# Sequence changes in a minibinder against the pyrimidine 5'-nucleotidase YjjG

The target was the pyrimidine 5'-nucleotidase YjjG from Anaerostipes.

Target sequence: MAILFDVDDTLYDVSIPFCSACDKVFKEKYSIPSIDLFLAGRIHDIPVVDRIRKAFSKFGIQITESEVMEFHEVYRGEQTKITLTEGMKNVLEFCRQEGIFTGIITNGFSRAQWNKVKSLHLEEWIPRSHIIVSGDEGVRKPDPGIFKLAEQRFGLDMKDTWFIGDTYATDICGAIAAGWKSIWLNRRQDILPDGKTSPDYTVSDEEGLLNILLSK

Starting binder sequence: MTDKDRFTNGVEFIIELLESAIFYMDRSLKAGKGMNGIPLTQDQYDSMADAKDEAIAAKKAALKLL

All structures and binding effects described here were computed predictions, not measurements.

## 1. Position 5

Changing the binder's aspartate 5 to serine was predicted to leave binding about unchanged relative to the parent sequence, meaning the best design so far. Asp5, in the first helix, had made a salt bridge and a backbone hydrogen bond with the target's Arg111, whereas serine made no lasting contact. Small gains and losses followed nearby, with the binder's Asn9 shifting toward the target's Glu73 and Arg76. The bridge appeared dispensable, and the parent sequence was kept.

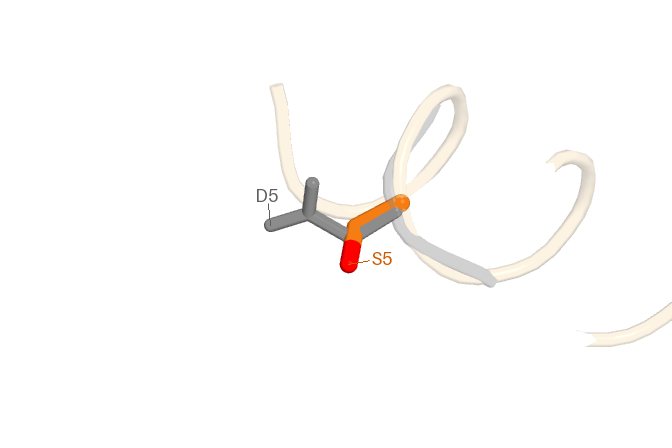
Aspartate 5 to serine, with the old binder laid onto the new pose, the old side chain gray and the new one orange; target residues, blue in the close-ups, are too distant to be drawn. These views use one predicted model apiece and draw its polar contacts as dashes; a bond that most other predictions lack is treated as absent in the text.

## 2. Positions 12, 13 and 66

Changing glutamate 12 to phenylalanine, phenylalanine 13 to methionine and leucine 66 to valine left a weaker predicted binder, which was discarded. Glu12 had bridged the target's Arg76 and Arg111, Phe13 had rested against its Val49, Val68, Met69 and His72, and both Glu12 and Leu66 had touched its Phe109. The mutant could not be placed reliably, and no single change could be blamed.

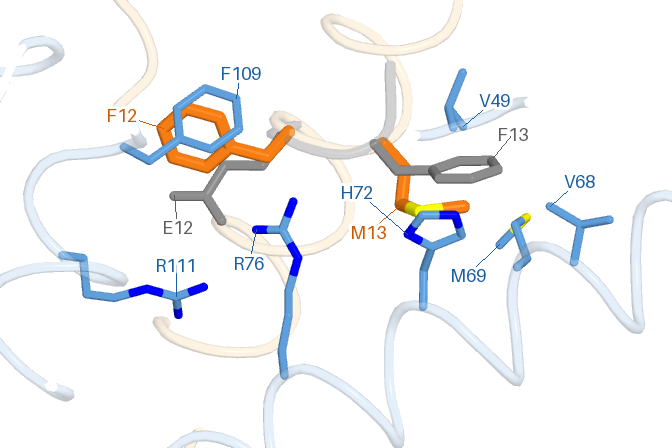
Phenylalanine 13 to methionine and glutamate 12 to phenylalanine, laid onto the earlier pose, with target residues including Val49, His72, Arg76 and Arg111.

## 3. Positions 13, 20 and 24

Where phenylalanine 13 was changed to tryptophan, serine 20 to asparagine and tyrosine 24 to serine, predicted affinity slipped. Ser20 had hydrogen-bonded to the target's Asp50 and, like Tyr24, lain against its Pro47. Tryptophan may have crowded the site of Phe13, or serine covered Pro47 poorly, but no trustworthy pose emerged to show either. The changes were dropped.

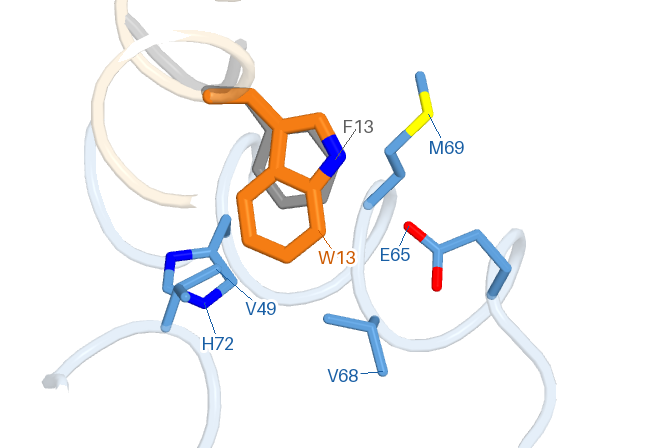
Phenylalanine 13 to tryptophan, laid onto the earlier pose, with the target's Val49, Glu65, Val68, Met69 and His72.

## 4. Position 16

Modeling suggested that, upon changing glutamate 16 to leucine, the binder gained greatly in affinity. Glu16 had lain against the target's Val49 and Phe109 while forming a salt bridge with its Arg76. Leucine gave up the bridge and kept both nonpolar contacts. A carboxylate is costly to strip of water, so a hydrocarbon side chain probably suited these greasy neighbors far better. This mutant became the parent sequence.

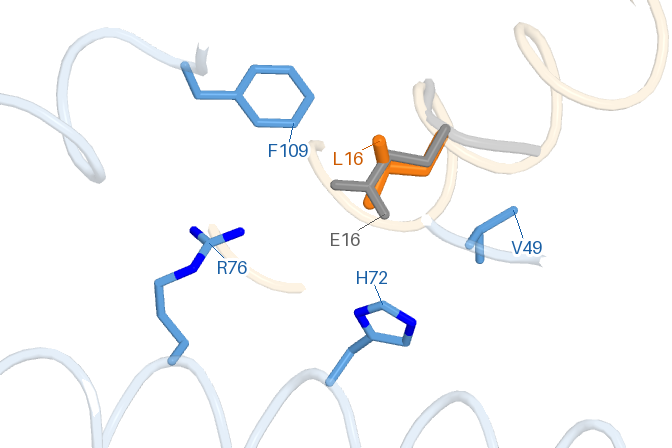
Glutamate 16 to leucine, with the target's Val49, His72, Arg76 and Phe109.

## 5. Position 17

With leucine 17 changed to asparagine, binding was expected to stay about level with the parent sequence. Leu17 had packed against the target's Val49, while asparagine only grazed Val49, Arg53 and Glu65. The position probably lay at the rim of the interface, where packing mattered little. Leucine was retained.

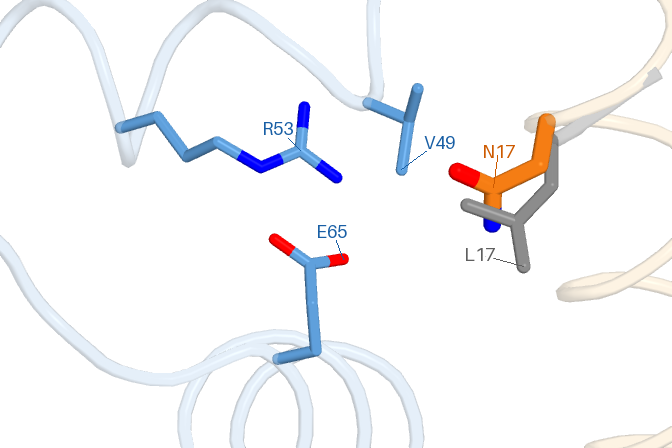
Leucine 17 to asparagine, with the target's Val49, Arg53 and Glu65.

## 6. Position 23

Against the parent sequence, changing phenylalanine 23 to methionine was predicted to give a poorer binder. Phe23 had rested on the target's Pro47, and methionine reached both Pro47 and Ile46. The binder's Tyr24 and Arg27 also gained hydrogen bonds to the target's Asp50 and Asp45 backbone, respectively. These contacts did not explain the decline, although a rigid aromatic ring may suit proline better than a flexible chain does. Phenylalanine stayed.

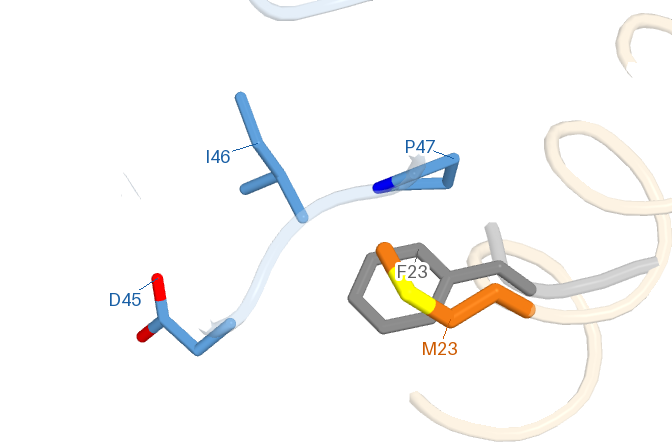
Phenylalanine 23 to methionine, with the target's Asp45, Ile46 and Pro47.

## 7. Positions 12, 19 and 20

Changing glutamate 12 to tryptophan, glutamate 19 to aspartate and serine 20 to tyrosine left a much weaker predicted binder, with no dependable pose. In the parent sequence, which was kept, Glu19 formed a salt bridge with the target's Arg140. The mutant shortened this acid, removed the charge at position 12 and put a bulky ring where Ser20 had met the target's Asp50. Any of these could have contributed.

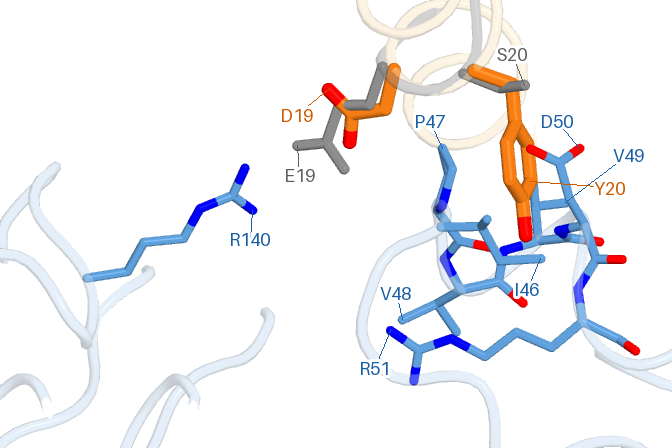
Serine 20 to tyrosine and glutamate 19 to aspartate, laid onto the earlier pose, with target residues including Pro47, Asp50 and Arg140.

## 8. Position 19

Where glutamate 19 alone was changed to glutamine, predicted affinity fell steeply, and the change was rejected. No convincing pose was found. Glutamine is nearly the same size as glutamate but neutral, which suggested that the charge pairing with the target's Arg140 was what mattered.

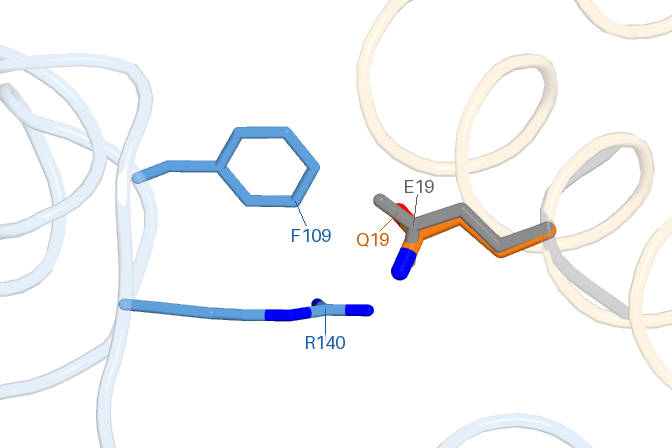
Glutamate 19 to glutamine, laid onto the earlier pose, with the target's Phe109 and Arg140.

## 9. Position 19

Modeling suggested that, upon changing glutamate 19 to lysine, the binder lost a great deal of affinity. The former salt bridge gave way to a positive charge close to the target's Arg140, and the binder's Leu17 lost contact with the target's Val49. Repulsion had plausibly replaced attraction, again pointing to a need for negative charge. Glu19 was kept.

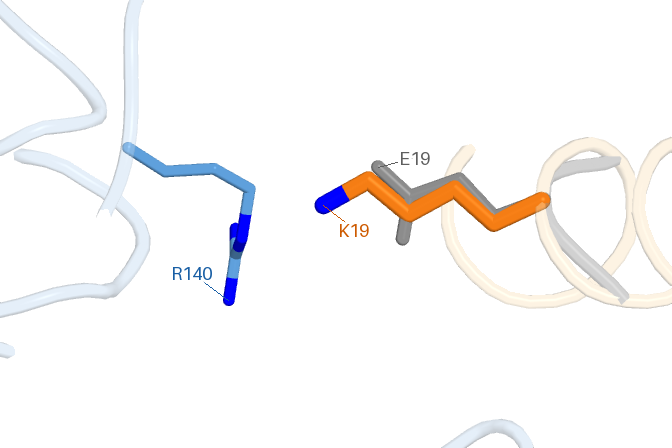
Glutamate 19 to lysine, with the target's Arg140.

## 10. Position 12

With glutamate 12 changed to tryptophan on its own, binding was expected to decrease sharply, and the mutant was set aside. Its placement was uncertain, but a large neutral ring could not reproduce the salt bridges to the target's Arg76 and Arg111. This change alone was thus enough to produce a large loss like that of mutant 7.

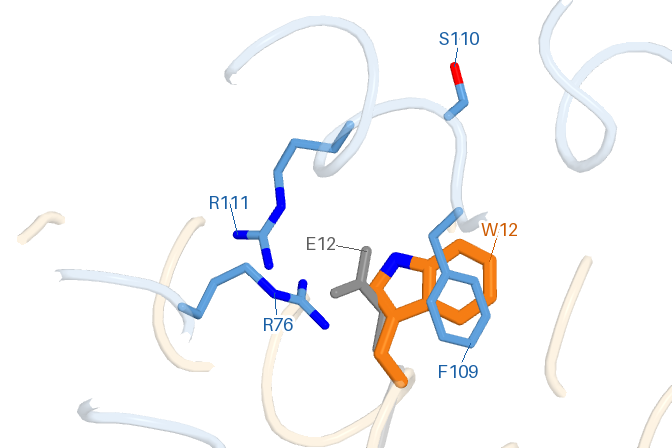
Glutamate 12 to tryptophan, laid onto the earlier pose, with the target's Arg76, Phe109, Ser110 and Arg111.

## 11. Position 12

Changing glutamate 12 to histidine was predicted to leave a far poorer binder than the parent sequence, and no reliable pose was obtained. Histidine is smaller than tryptophan and polar, yet offers no negative charge to the target's arginines. Bulk alone therefore seemed an unlikely explanation for the losses here. Glutamate remained.

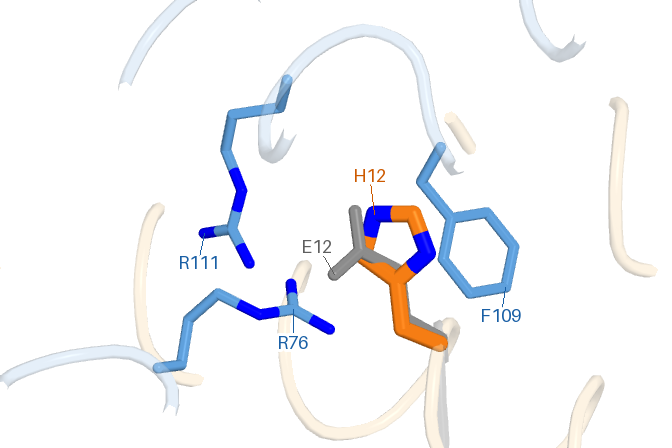
Glutamate 12 to histidine, laid onto the earlier pose, with the target's Arg76, Phe109 and Arg111.

## 12. Position 15

Changing isoleucine 15 to methionine left a weaker predicted binder and was not adopted. Both side chains lay against the target's Phe109. In the mutant, the binder's Leu66 lost that ring, Glu19 gained it, and Glu12 packed more closely with the target's Arg111. These exchanges gave no clear cause, though the stiffer isoleucine may have fitted the ring better.

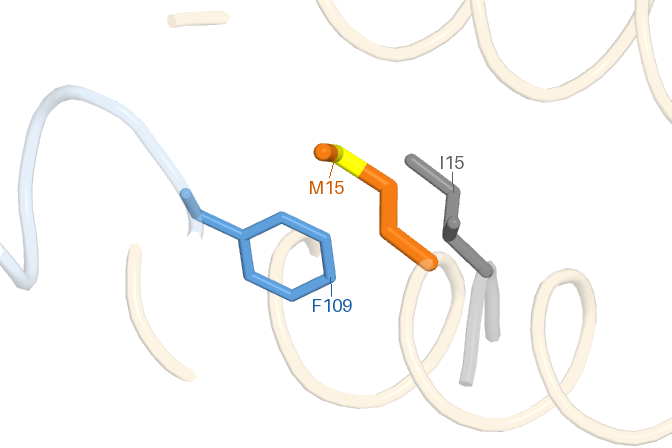
Isoleucine 15 to methionine, with the target's Phe109.

## 13. Position 8

Where threonine 8 was changed to leucine, predicted affinity climbed. Both residues packed against the target's Arg111, so the partner was unchanged. Leucine may have covered the hydrocarbon stem of the arginine more fully, and it also favors a helix more than threonine does. The mutant, carrying Leu8 and Leu16, became the parent sequence.

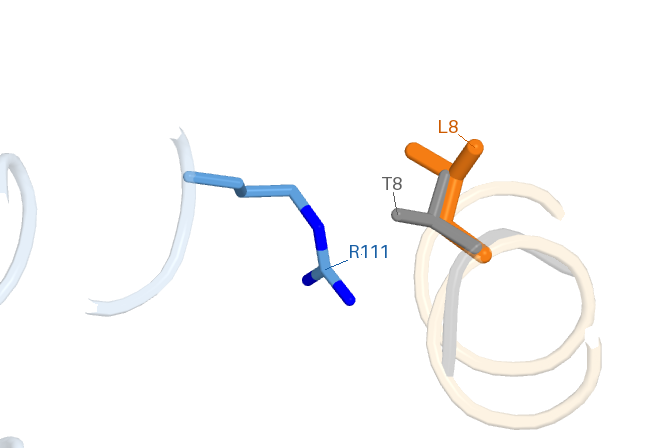
Threonine 8 to leucine, with the target's Arg111.

## 14. Positions 28, 35 and 44

Modeling suggested that, upon changing serine 28 to aspartate, methionine 35 to lysine and glutamine 44 to glutamate, the binder gained affinity. These positions, in the first helix, a strand and the second helix respectively, made no persistent contact with the target before or after. The binder's Asn9 newly packed against the target's Arg76, but this hardly explained the gain. An indirect effect on fold or surface charge was possible. No change could be credited individually, and all three entered the parent sequence.

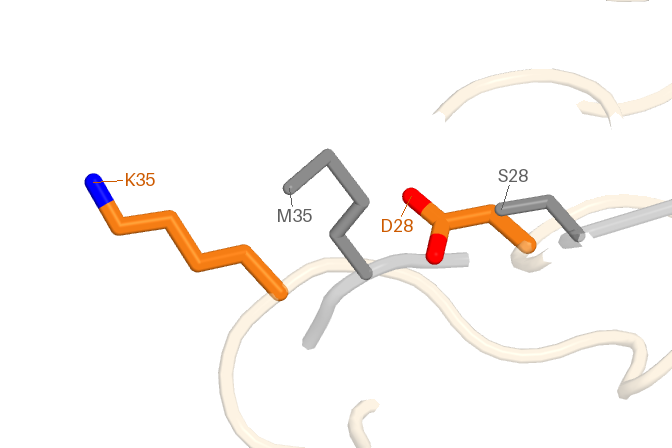
Serine 28 to aspartate and methionine 35 to lysine, with no target residue near enough to be drawn.

## 15. Positions 9, 13 and 66

With asparagine 9 changed to valine, phenylalanine 13 to glutamine and leucine 66 to glutamine, binding was expected to decrease greatly. The mutant lacked a credible pose and was discarded. Asn9 had hydrogen-bonded to the target's Glu73 and Arg111, which a valine side chain cannot do, while the glutamines put polar groups where Phe13 and Leu66 had met largely nonpolar surfaces. Their separate effects could not be resolved.

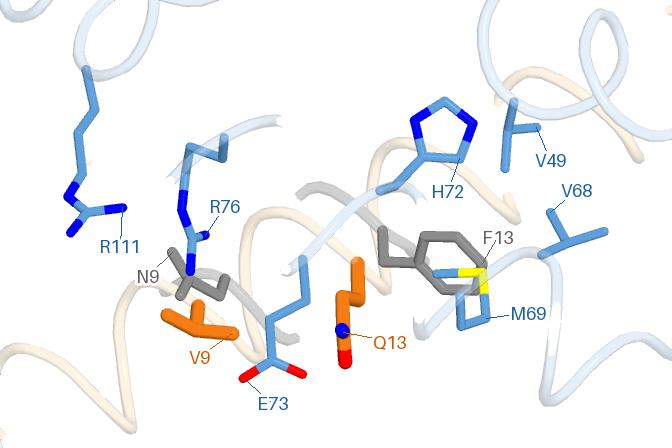
Phenylalanine 13 to glutamine and asparagine 9 to valine, with target residues including Val49, Met69, Glu73 and Arg111.

## 16. Position 12

Against the parent sequence, changing glutamate 12 to aspartate was predicted to give a poorer binder, and it was not kept. Aspartate preserved the salt bridges to the target's Arg76 and Arg111 but no longer touched its Phe109. Despite some new packing elsewhere, binder-to-target contacts were lost from Glu19 to Arg140, Asn9 to Glu73 and Phe23 to Ile46. The shorter acid may have reached the arginines only by shifting the helix, suggesting that length mattered as well as charge.

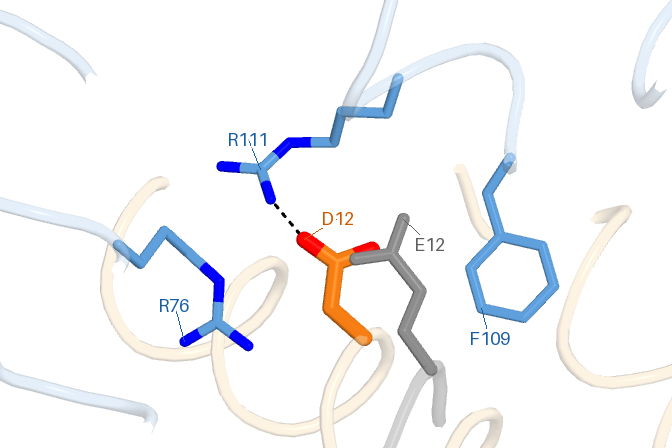
Glutamate 12 to aspartate, with the target's Arg76, Phe109 and Arg111.

## The final design and what the predictions favored

The best design was mutant 14, which carried Leu8, Leu16, Asp28, Lys35 and Glu44. Its interface was modeled with confidence, and it was predicted to bind far better than the starting sequence.

Final binder sequence: MTDKDRFLNGVEFIILLLESAIFYMDRDLKAGKGKNGIPLTQDEYDSMADAKDEAIAAKKAALKLL

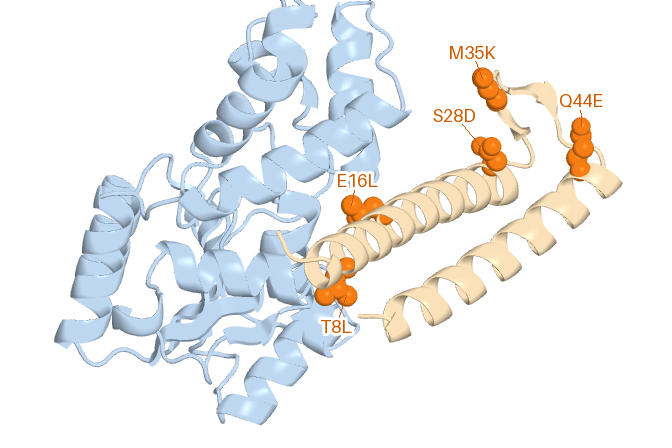
The whole final complex, with the target pale blue, the binder pale orange and the side chains that differ from the start as orange spheres.

The predictions favored a binder whose first helix combined well-placed acids with nonpolar packing. Glutamate was preferred at position 12, facing the target's Arg76 and Arg111, and at position 19, facing its Arg140. Leucine was favored at position 16, against the target's Val49 and Phe109, and at position 8, along its Arg111. Isoleucine at 15 and phenylalanine at 23 both fared better than methionine.

The binder's Phe13 occupied the target's largely nonpolar patch of Val49, Val68, Met69 and His72, while Asn9 and Ser20 supplied hydrogen bonds and Tyr24 and Leu66 added packing. These residues were changed only in combinations, all unfavorable, so their individual requirements remained uncertain. Positions 5 and 17 each tolerated the polar replacement tried. The predictions argued most strongly against removing the negative charge at position 12 or 19, and also against shortening the acid at 12 or leaving one in the nonpolar surroundings of position 16.